The starting design was a nanobody that lay with all three of its CDR loops against the β-strands of a polyketide cyclase from Ornithinimicrobium.

Target sequence: MSAATFRTGHEVLVRAPVHRVWRTLTGDVGSWWSTVSRRGSVSASLEPYVGGRVVEENASRPWGTITGWCPAGHLEVRGRMDLPAGVSGLLEVELEETTGGTWLHVLHHVVGPWETARWVRSTDSWRTMAEQVALLAEQSRGSLGPVPDVLQAGGHG

Starting nanobody: QVQLQESGGGLVQPGGSLRLSCAASGSVRSIRAMGWYRQAPGKQREPVAISTKWKPPEYAEPVKGRFTISRDNAQNKVYLQMNSLKPEDTAVYYCWLERWLGVTESWGQGTQVTVSS

Backbone model:
Amino acid sequence: MSAATFRTGHEVLVRAPVHRVWRTLTGDVGSWWSTVSRRGSVSASLEPYVGGRVVEENASRPWGTITGWCPAGHLEVRGRMDLPAGVSGLLEVELEETTGGTWLHVLHHVVGPWETARWVRSTDSWRTMAEQVALLAEQSRGSLGPVPDVLQAGGHG
Amino acid sequence: QVQLQESGGGLVQPGGSLRLSCAASGSVRSIRAMGWYRQAPGKQREPVAISTKWKPPEYAEPVKGRFTISRDNAQNKVYLQMNSLKPEDTAVYYCWLERWLGVTESWGQGTQVTVSS
């Protein structure tokens, strides 16, 4: 029985400057965490440095440990997260500043036995998370100025 | 779709140097990593050097200290400087790219590097 690799994620263009997206993602974790949590509507905290923890309220163990931290650029978290015992995940989040705002990339990697597949169905959670972060970042005063009416879809691949 | 074009391969004597280049064109958004793999006769394709934007480059153990990967993000190019070449480095070298989502890998056609005494 060999281990399998599962990769799930989402990317979205956020109409906000990169530092605001970063603040929403890392400084306002409680405002969007419920979209990721499988423990219902619990909040979480994030210690903003390599070695810092991501901890859900009332949990007996950390959700994960930060293994990559580049402000306004890159966040990497490793840990068991919501996965079964003996299985751990890697969450990568990257911000890419562009003319129309900030691309938010979210990618979750899991290595485990094939039975892990049912637990990895969090792709919809990553999409919901990314969209909630985008919504929150776009709601702040000082958003990027209006996007021109003309088609600006050239930012699509 | 991303297209990868390699250059810089060739024949060199042991101890010599080569510099491989690769240019990415087409849909170059959402690139997570670029790098180089190689395939020697009778062996499986293996990673050589991988560059990501926010982390130090990763190198296969046999090439550490001799090979250096570098990247020009503005022009979507990646380079492999290969110094102190040995006969065991003889292989077809492939430019490689990984995107965040979608079809995640793209490969170049390969360029032959031959180190012969």

Structures and effects alike came from computational prediction, with nothing measured. Numbering runs sequentially along each chain and follows no antibody scheme.

CDR1 offered Arg29 and Ser30 to target Glu11, and Arg32 to target Glu92. In CDR2, Trp54 rested near target His74 and Lys55 paired with target Glu76. CDR3 set Glu98, Trp100 and Leu101 against the strands. Each mutant was built from, and compared with, the best design so far, called the incumbent.

The first mutant, Val103Ala, trimmed a CDR3 residue that had no lasting contact with the target. Versus the incumbent, it was predicted to be about as good a binder, and was not kept. Alanine made no lasting contact either, so the valine's extra methyl groups apparently contributed little.

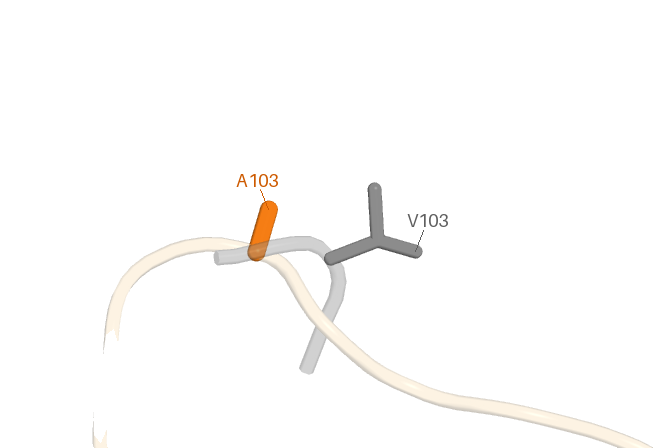
Val103Ala, with no target residue near enough to draw; close-ups show old side chains in gray, new ones in orange and target residues in blue. Each close-up shows one of several predicted models, with close polar atoms joined by dashes; some don't hold up in repeat predictions, and the text doesn't count them.

Arg29Met/Glu98Leu removed two salt bridges, from Arg29 to target Glu11 and from Glu98 to target Arg7. Arg29 had also leaned on target Trp103. Once both substitutions were made, the modelled grip was far looser. No reliable pose emerged, and the loss could not be assigned to either change.

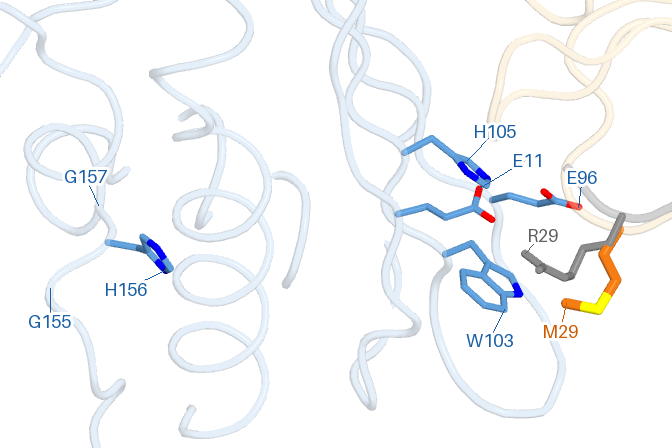
Arg29Met near target Glu11, Glu96, Trp103 and His105.

Ser27Ala/Arg29Gln changed a CDR1 serine with no stable contact, along with the same arginine. The pair was predicted to make the nanobody bind worse. Ala27 stayed clear of the target, while Gln29 only grazed target Glu96 and His105. The likelier cause was the glutamine, which is polar but has no charge to offer Glu11.

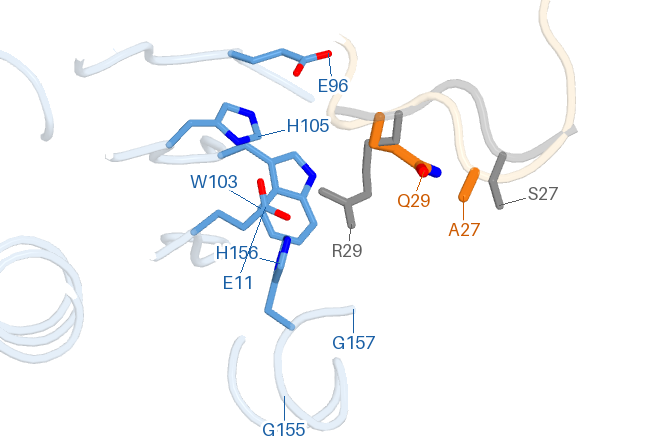
Ser27Ala/Arg29Gln near target Glu11, Glu96, Trp103 and His105.

Ser30Gly/Glu98Leu took away the serine's hydrogen bond to target Glu11 and the glutamate's bridge to target Arg7. The modelled complex seemed more tightly bound, and this mutant became the incumbent. The Gly30 backbone hydrogen-bonded to target Glu96, while Leu98 found no regular partner. Binder Arg32 now lay against target Leu107 and was no longer close to Arg7, perhaps easing repulsion. Neither substitution could be credited alone, but the Glu98 bridge was evidently dispensable.

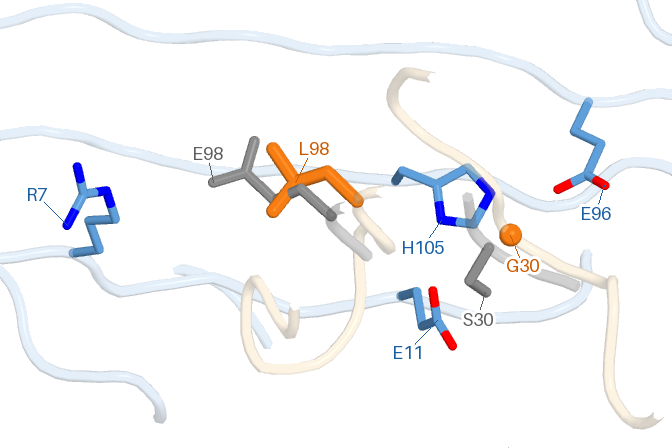
Ser30Gly/Glu98Leu near target Arg7, Glu11, Glu96 and His105.

In this new incumbent, Leu101 touched target Glu11, and Val103 now touched target Arg7 and Leu107. Leu101Glu/Val103Ala changed both. It showed improved predicted binding and was carried forward. Glu101 hydrogen-bonded to the backbone of Glu11, which may have offset bringing two acids together, and Ala103 settled against target Arg7 and Thr8. Binder Arg29 gained bonds to target Glu96 and His105, while Gly30 lost its own to Glu96. Val103Ala had been neutral earlier, which pointed toward Glu101, although the background had since changed.

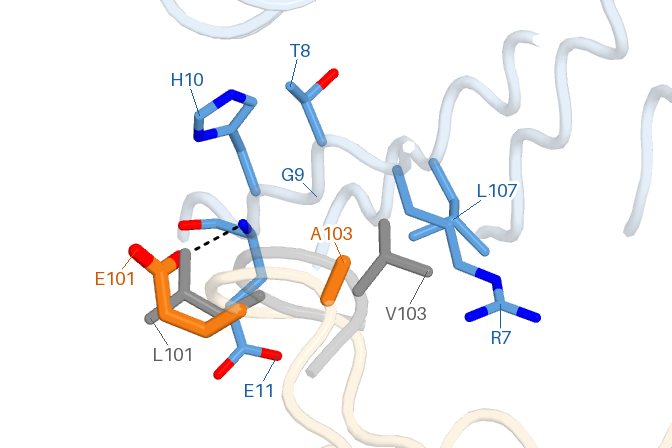
Leu101Glu/Val103Ala near target Arg7, Thr8, Glu11 and Leu107, with the old binder laid onto the new pose.

Leu98Glu/Ala103Gly altered two residues that by now both rested on target Arg7, the alanine also on Thr8. Against the incumbent, it was predicted to be the weaker binder. Glu98 recovered its salt bridge, but Gly103 fell out of contact and binder Arg29 let go of target Glu96 and His105. The restored ion pair may have been worth less than the nonpolar packing given up.

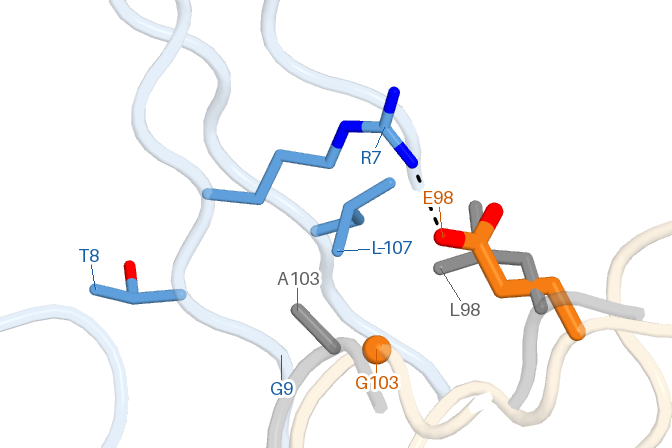
Leu98Glu/Ala103Gly near target Arg7, Thr8, Gly9 and Leu107.

Trp100Ile replaced a ring that spread across target Glu92, Glu94, His105, Val106 and Leu107, at a position whose backbone hydrogen-bonded to that of target His10. After this substitution, the nanobody was expected to hold the target far more loosely. Isoleucine reached only His105 and Leu107, and the backbone bond disappeared. A compact, branched side chain probably could not cover the surface that the flat indole had.

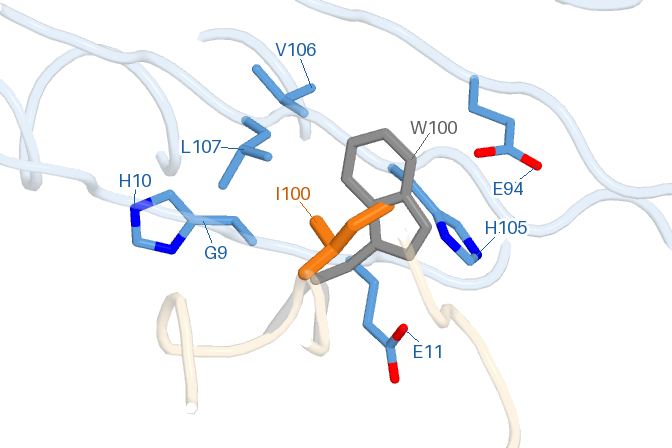
Trp100Ile near target His10, Glu94, His105, Val106 and Leu107.

Trp54Leu replaced a CDR2 ring that lay on target Cys70, Gly73, His74 and Glu94 and hydrogen-bonded to Glu94. The substitution made no appreciable difference to predicted binding, and the incumbent stood. Leucine retained contact with His74 and Glu94, suggesting that this was all the patch required.

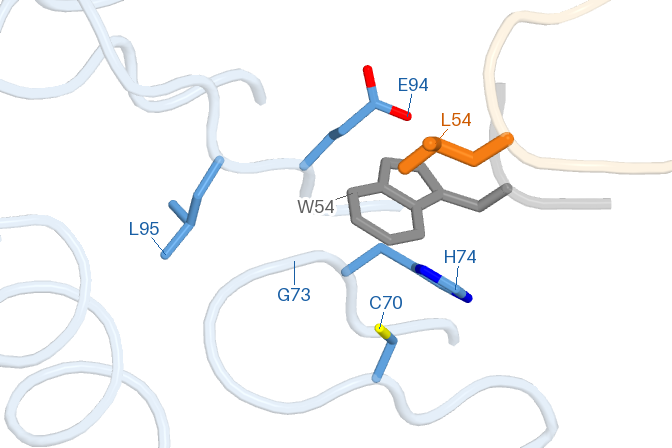
Trp54Leu near target Cys70, Gly73, His74 and Glu94.

Trp100Leu put a different aliphatic residue in place of the ring over target His105 and Leu107. With it, the computed complex seemed far more loosely bound, and no dependable pose was found. Taken with the isoleucine result, this implied that hydrophobicity alone was insufficient at position 100.

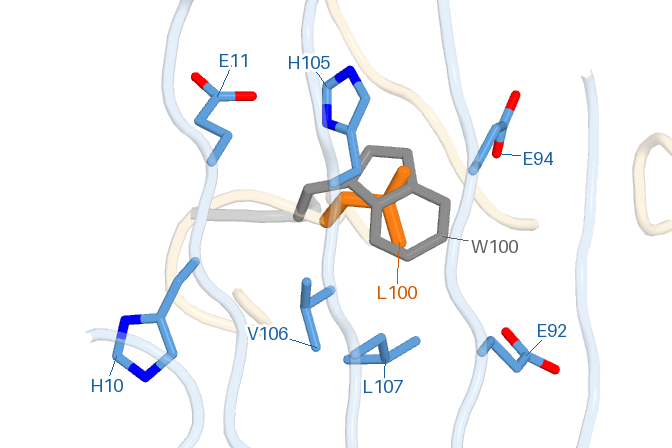
Trp100Leu near target His10, Glu92, Glu94, His105 and Leu107.

Gly102Ala added a methyl group where the CDR3 backbone hydrogen-bonded to that of target Gly9. The mutant showed reduced predicted binding. The bond survived, and binder Lys55 even gained a bridge to target Glu92, so the contacts did not explain the decline. The loop may have needed glycine's conformational freedom.

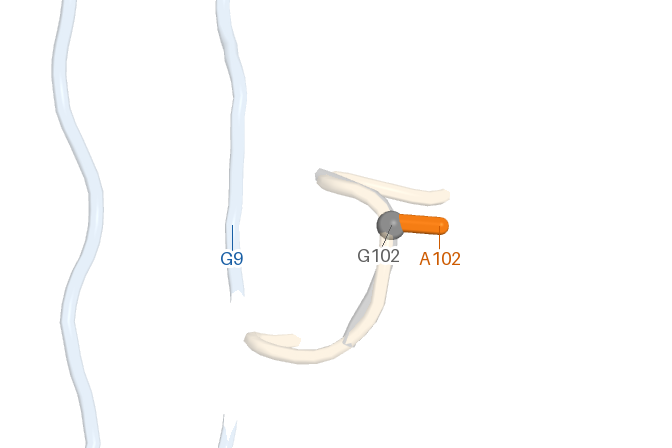
Gly102Ala beside target Gly9.

Arg29Tyr/Gly102Leu changed that glycine together with the arginine bridging target Glu11 and Glu96. Relative to the incumbent, it was predicted to be a much weaker binder. Tyr29 merely brushed Glu11. Leu102 touched target Thr8 but lacked the bond to Gly9, and neighbouring Glu101 came away from Glu11. Both the lost charge and crowding of the loop were plausible causes.

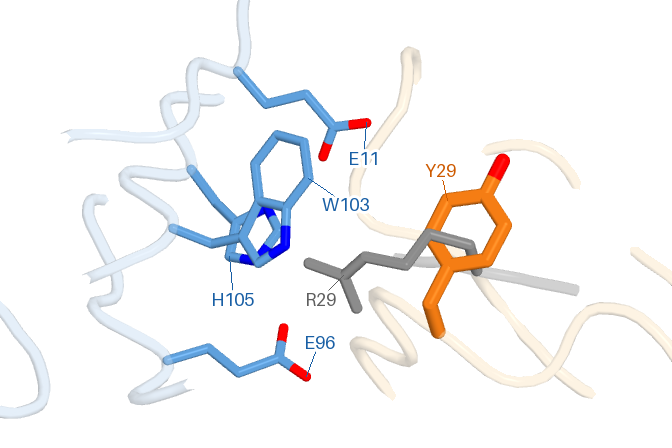
Arg29Tyr near target Glu11, Glu96, Trp103 and His105.

Lys55Asn/Trp100Glu removed the lysine's bridge to target Glu76 and the ring spanning the strands. Once these changes were made, the predicted hold was far looser, with no credible pose. Losing Trp100 could have sufficed, and a carboxylate near target Glu92 and Glu94 probably added repulsion. The lysine's share remained unknown.

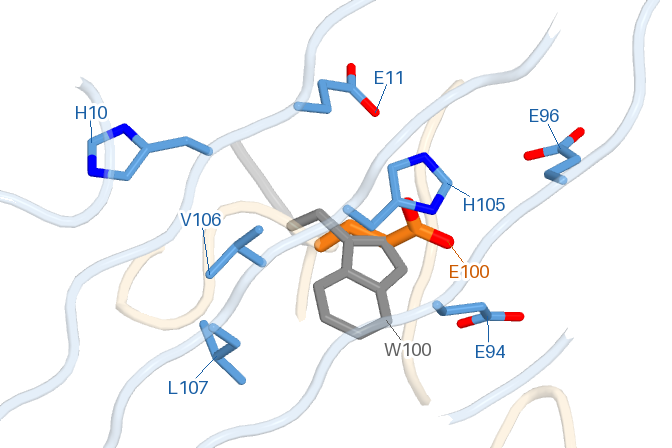
Trp100Glu near target Glu94, His105 and Leu107, with the mutant laid onto the earlier design's pose.

Arg29Asp/Lys55Gly replaced two basic residues, the first paired with target Glu11 and Glu96, the second with target Glu76. Together they made the nanobody bind far worse in the model. Neither new residue maintained a contact. The acidic surface had lost positive partners and gained a negative neighbour, a likely reason for the decline.

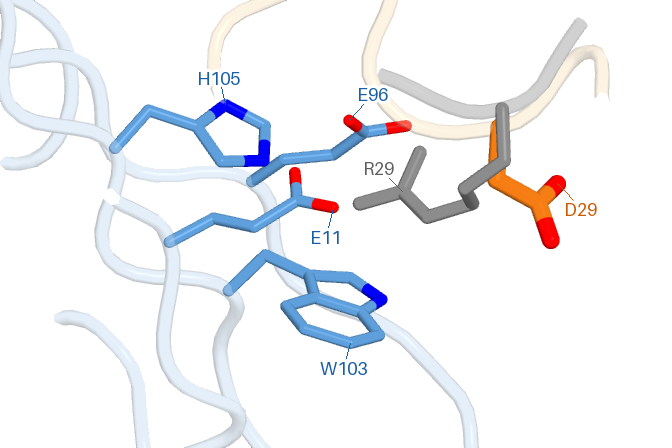
Arg29Asp near target Glu11, Glu96, Trp103 and His105.

Arg32Tyr exchanged a CDR1 residue that formed a salt bridge with target Glu92 and lay on Leu107. The predicted complex seemed more tightly bound, and the mutant became the incumbent. Tyrosine hydrogen-bonded to Glu92 and packed against it, Leu107 and target His109, while binder Lys55 took up a bridge to Glu92. The ring probably suited this partly nonpolar patch while preserving a polar link. The gain came even though binder Arg29 lost its bonds to target Glu96 and His105.

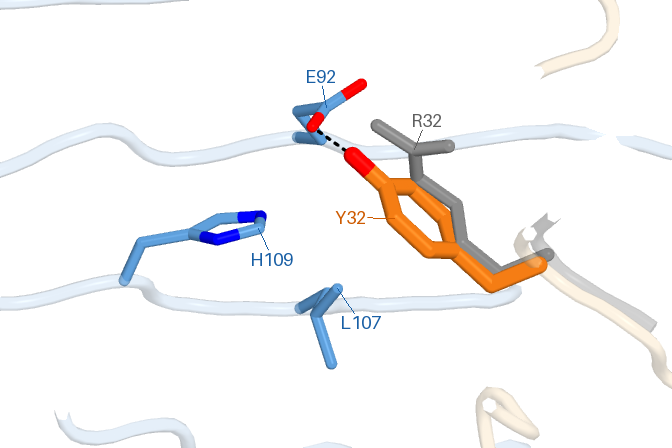
Arg32Tyr near target Glu92, Leu107 and His109.

Gly30Leu/Ala103Phe enlarged a glycine that only skimmed target Glu11 and an alanine that sat against target Arg7 and Thr8. The mutant showed sharply reduced predicted binding, gave no trustworthy pose and was dropped. One or both sites probably lacked room for the added bulk.

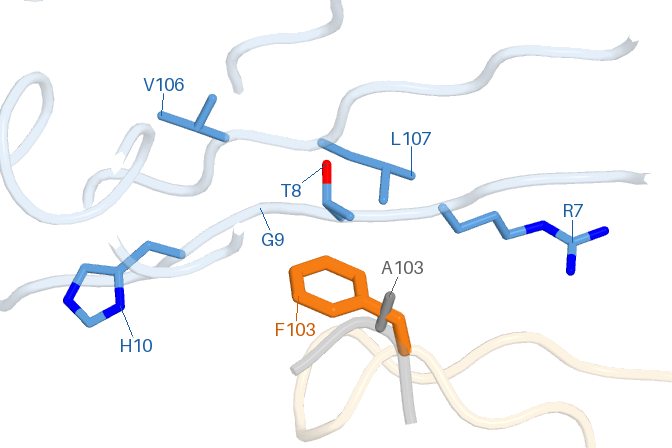
Ala103Phe near target Arg7, Thr8, Gly9 and Leu107.

The best design overall was thus Ser30Gly/Arg32Tyr/Glu98Leu/Leu101Glu/Val103Ala. It was predicted to bind far better than the starting nanobody, through a confidently modelled interface.

Final nanobody: QVQLQESGGGLVQPGGSLRLSCAASGSVRGIYAMGWYRQAPGKQREPVAISTKWKPPEYAEPVKGRFTISRDNAQNKVYLQMNSLKPEDTAVYYCWLLRWEGATESWGQGTQVTVSS

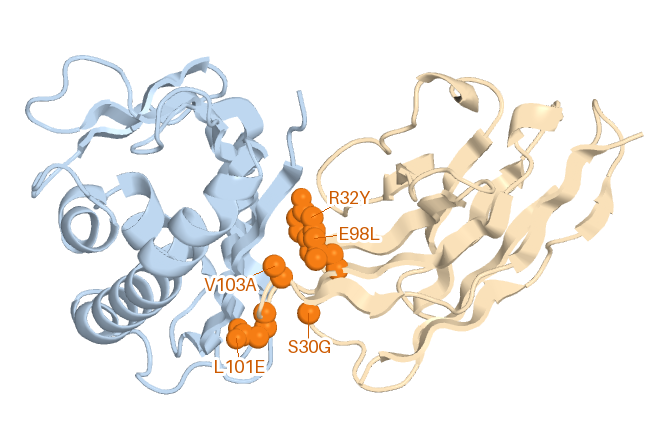
The final complex, with the target pale blue, the binder pale orange and side chains that differ from the start as orange spheres.

The predictions favored a binder that covered this target's strands with aromatic rings. Trp100 over target His105 and Leu107 was the clearest requirement, and Tyr32 beside target Glu92 and His109 the only improvement traced to a single substitution. Along target Gly9 to Glu11, they favored hydrogen bonds to the backbone, with glycine at binder position 102 and, less certainly, glutamate at 101.

Arg29 facing target Glu11 and Lys55 facing target Glu76 appeared worth keeping, though neither was changed alone. Leucine at 98, glycine at 30 and alanine at 103 were likewise favored only in combination, while position 54 accepted leucine or tryptophan. The changes to avoid were aliphatic or acidic residues at 100, any side chain at 102, loss of the positive charge at 29, and bulk at 30 and 103 together.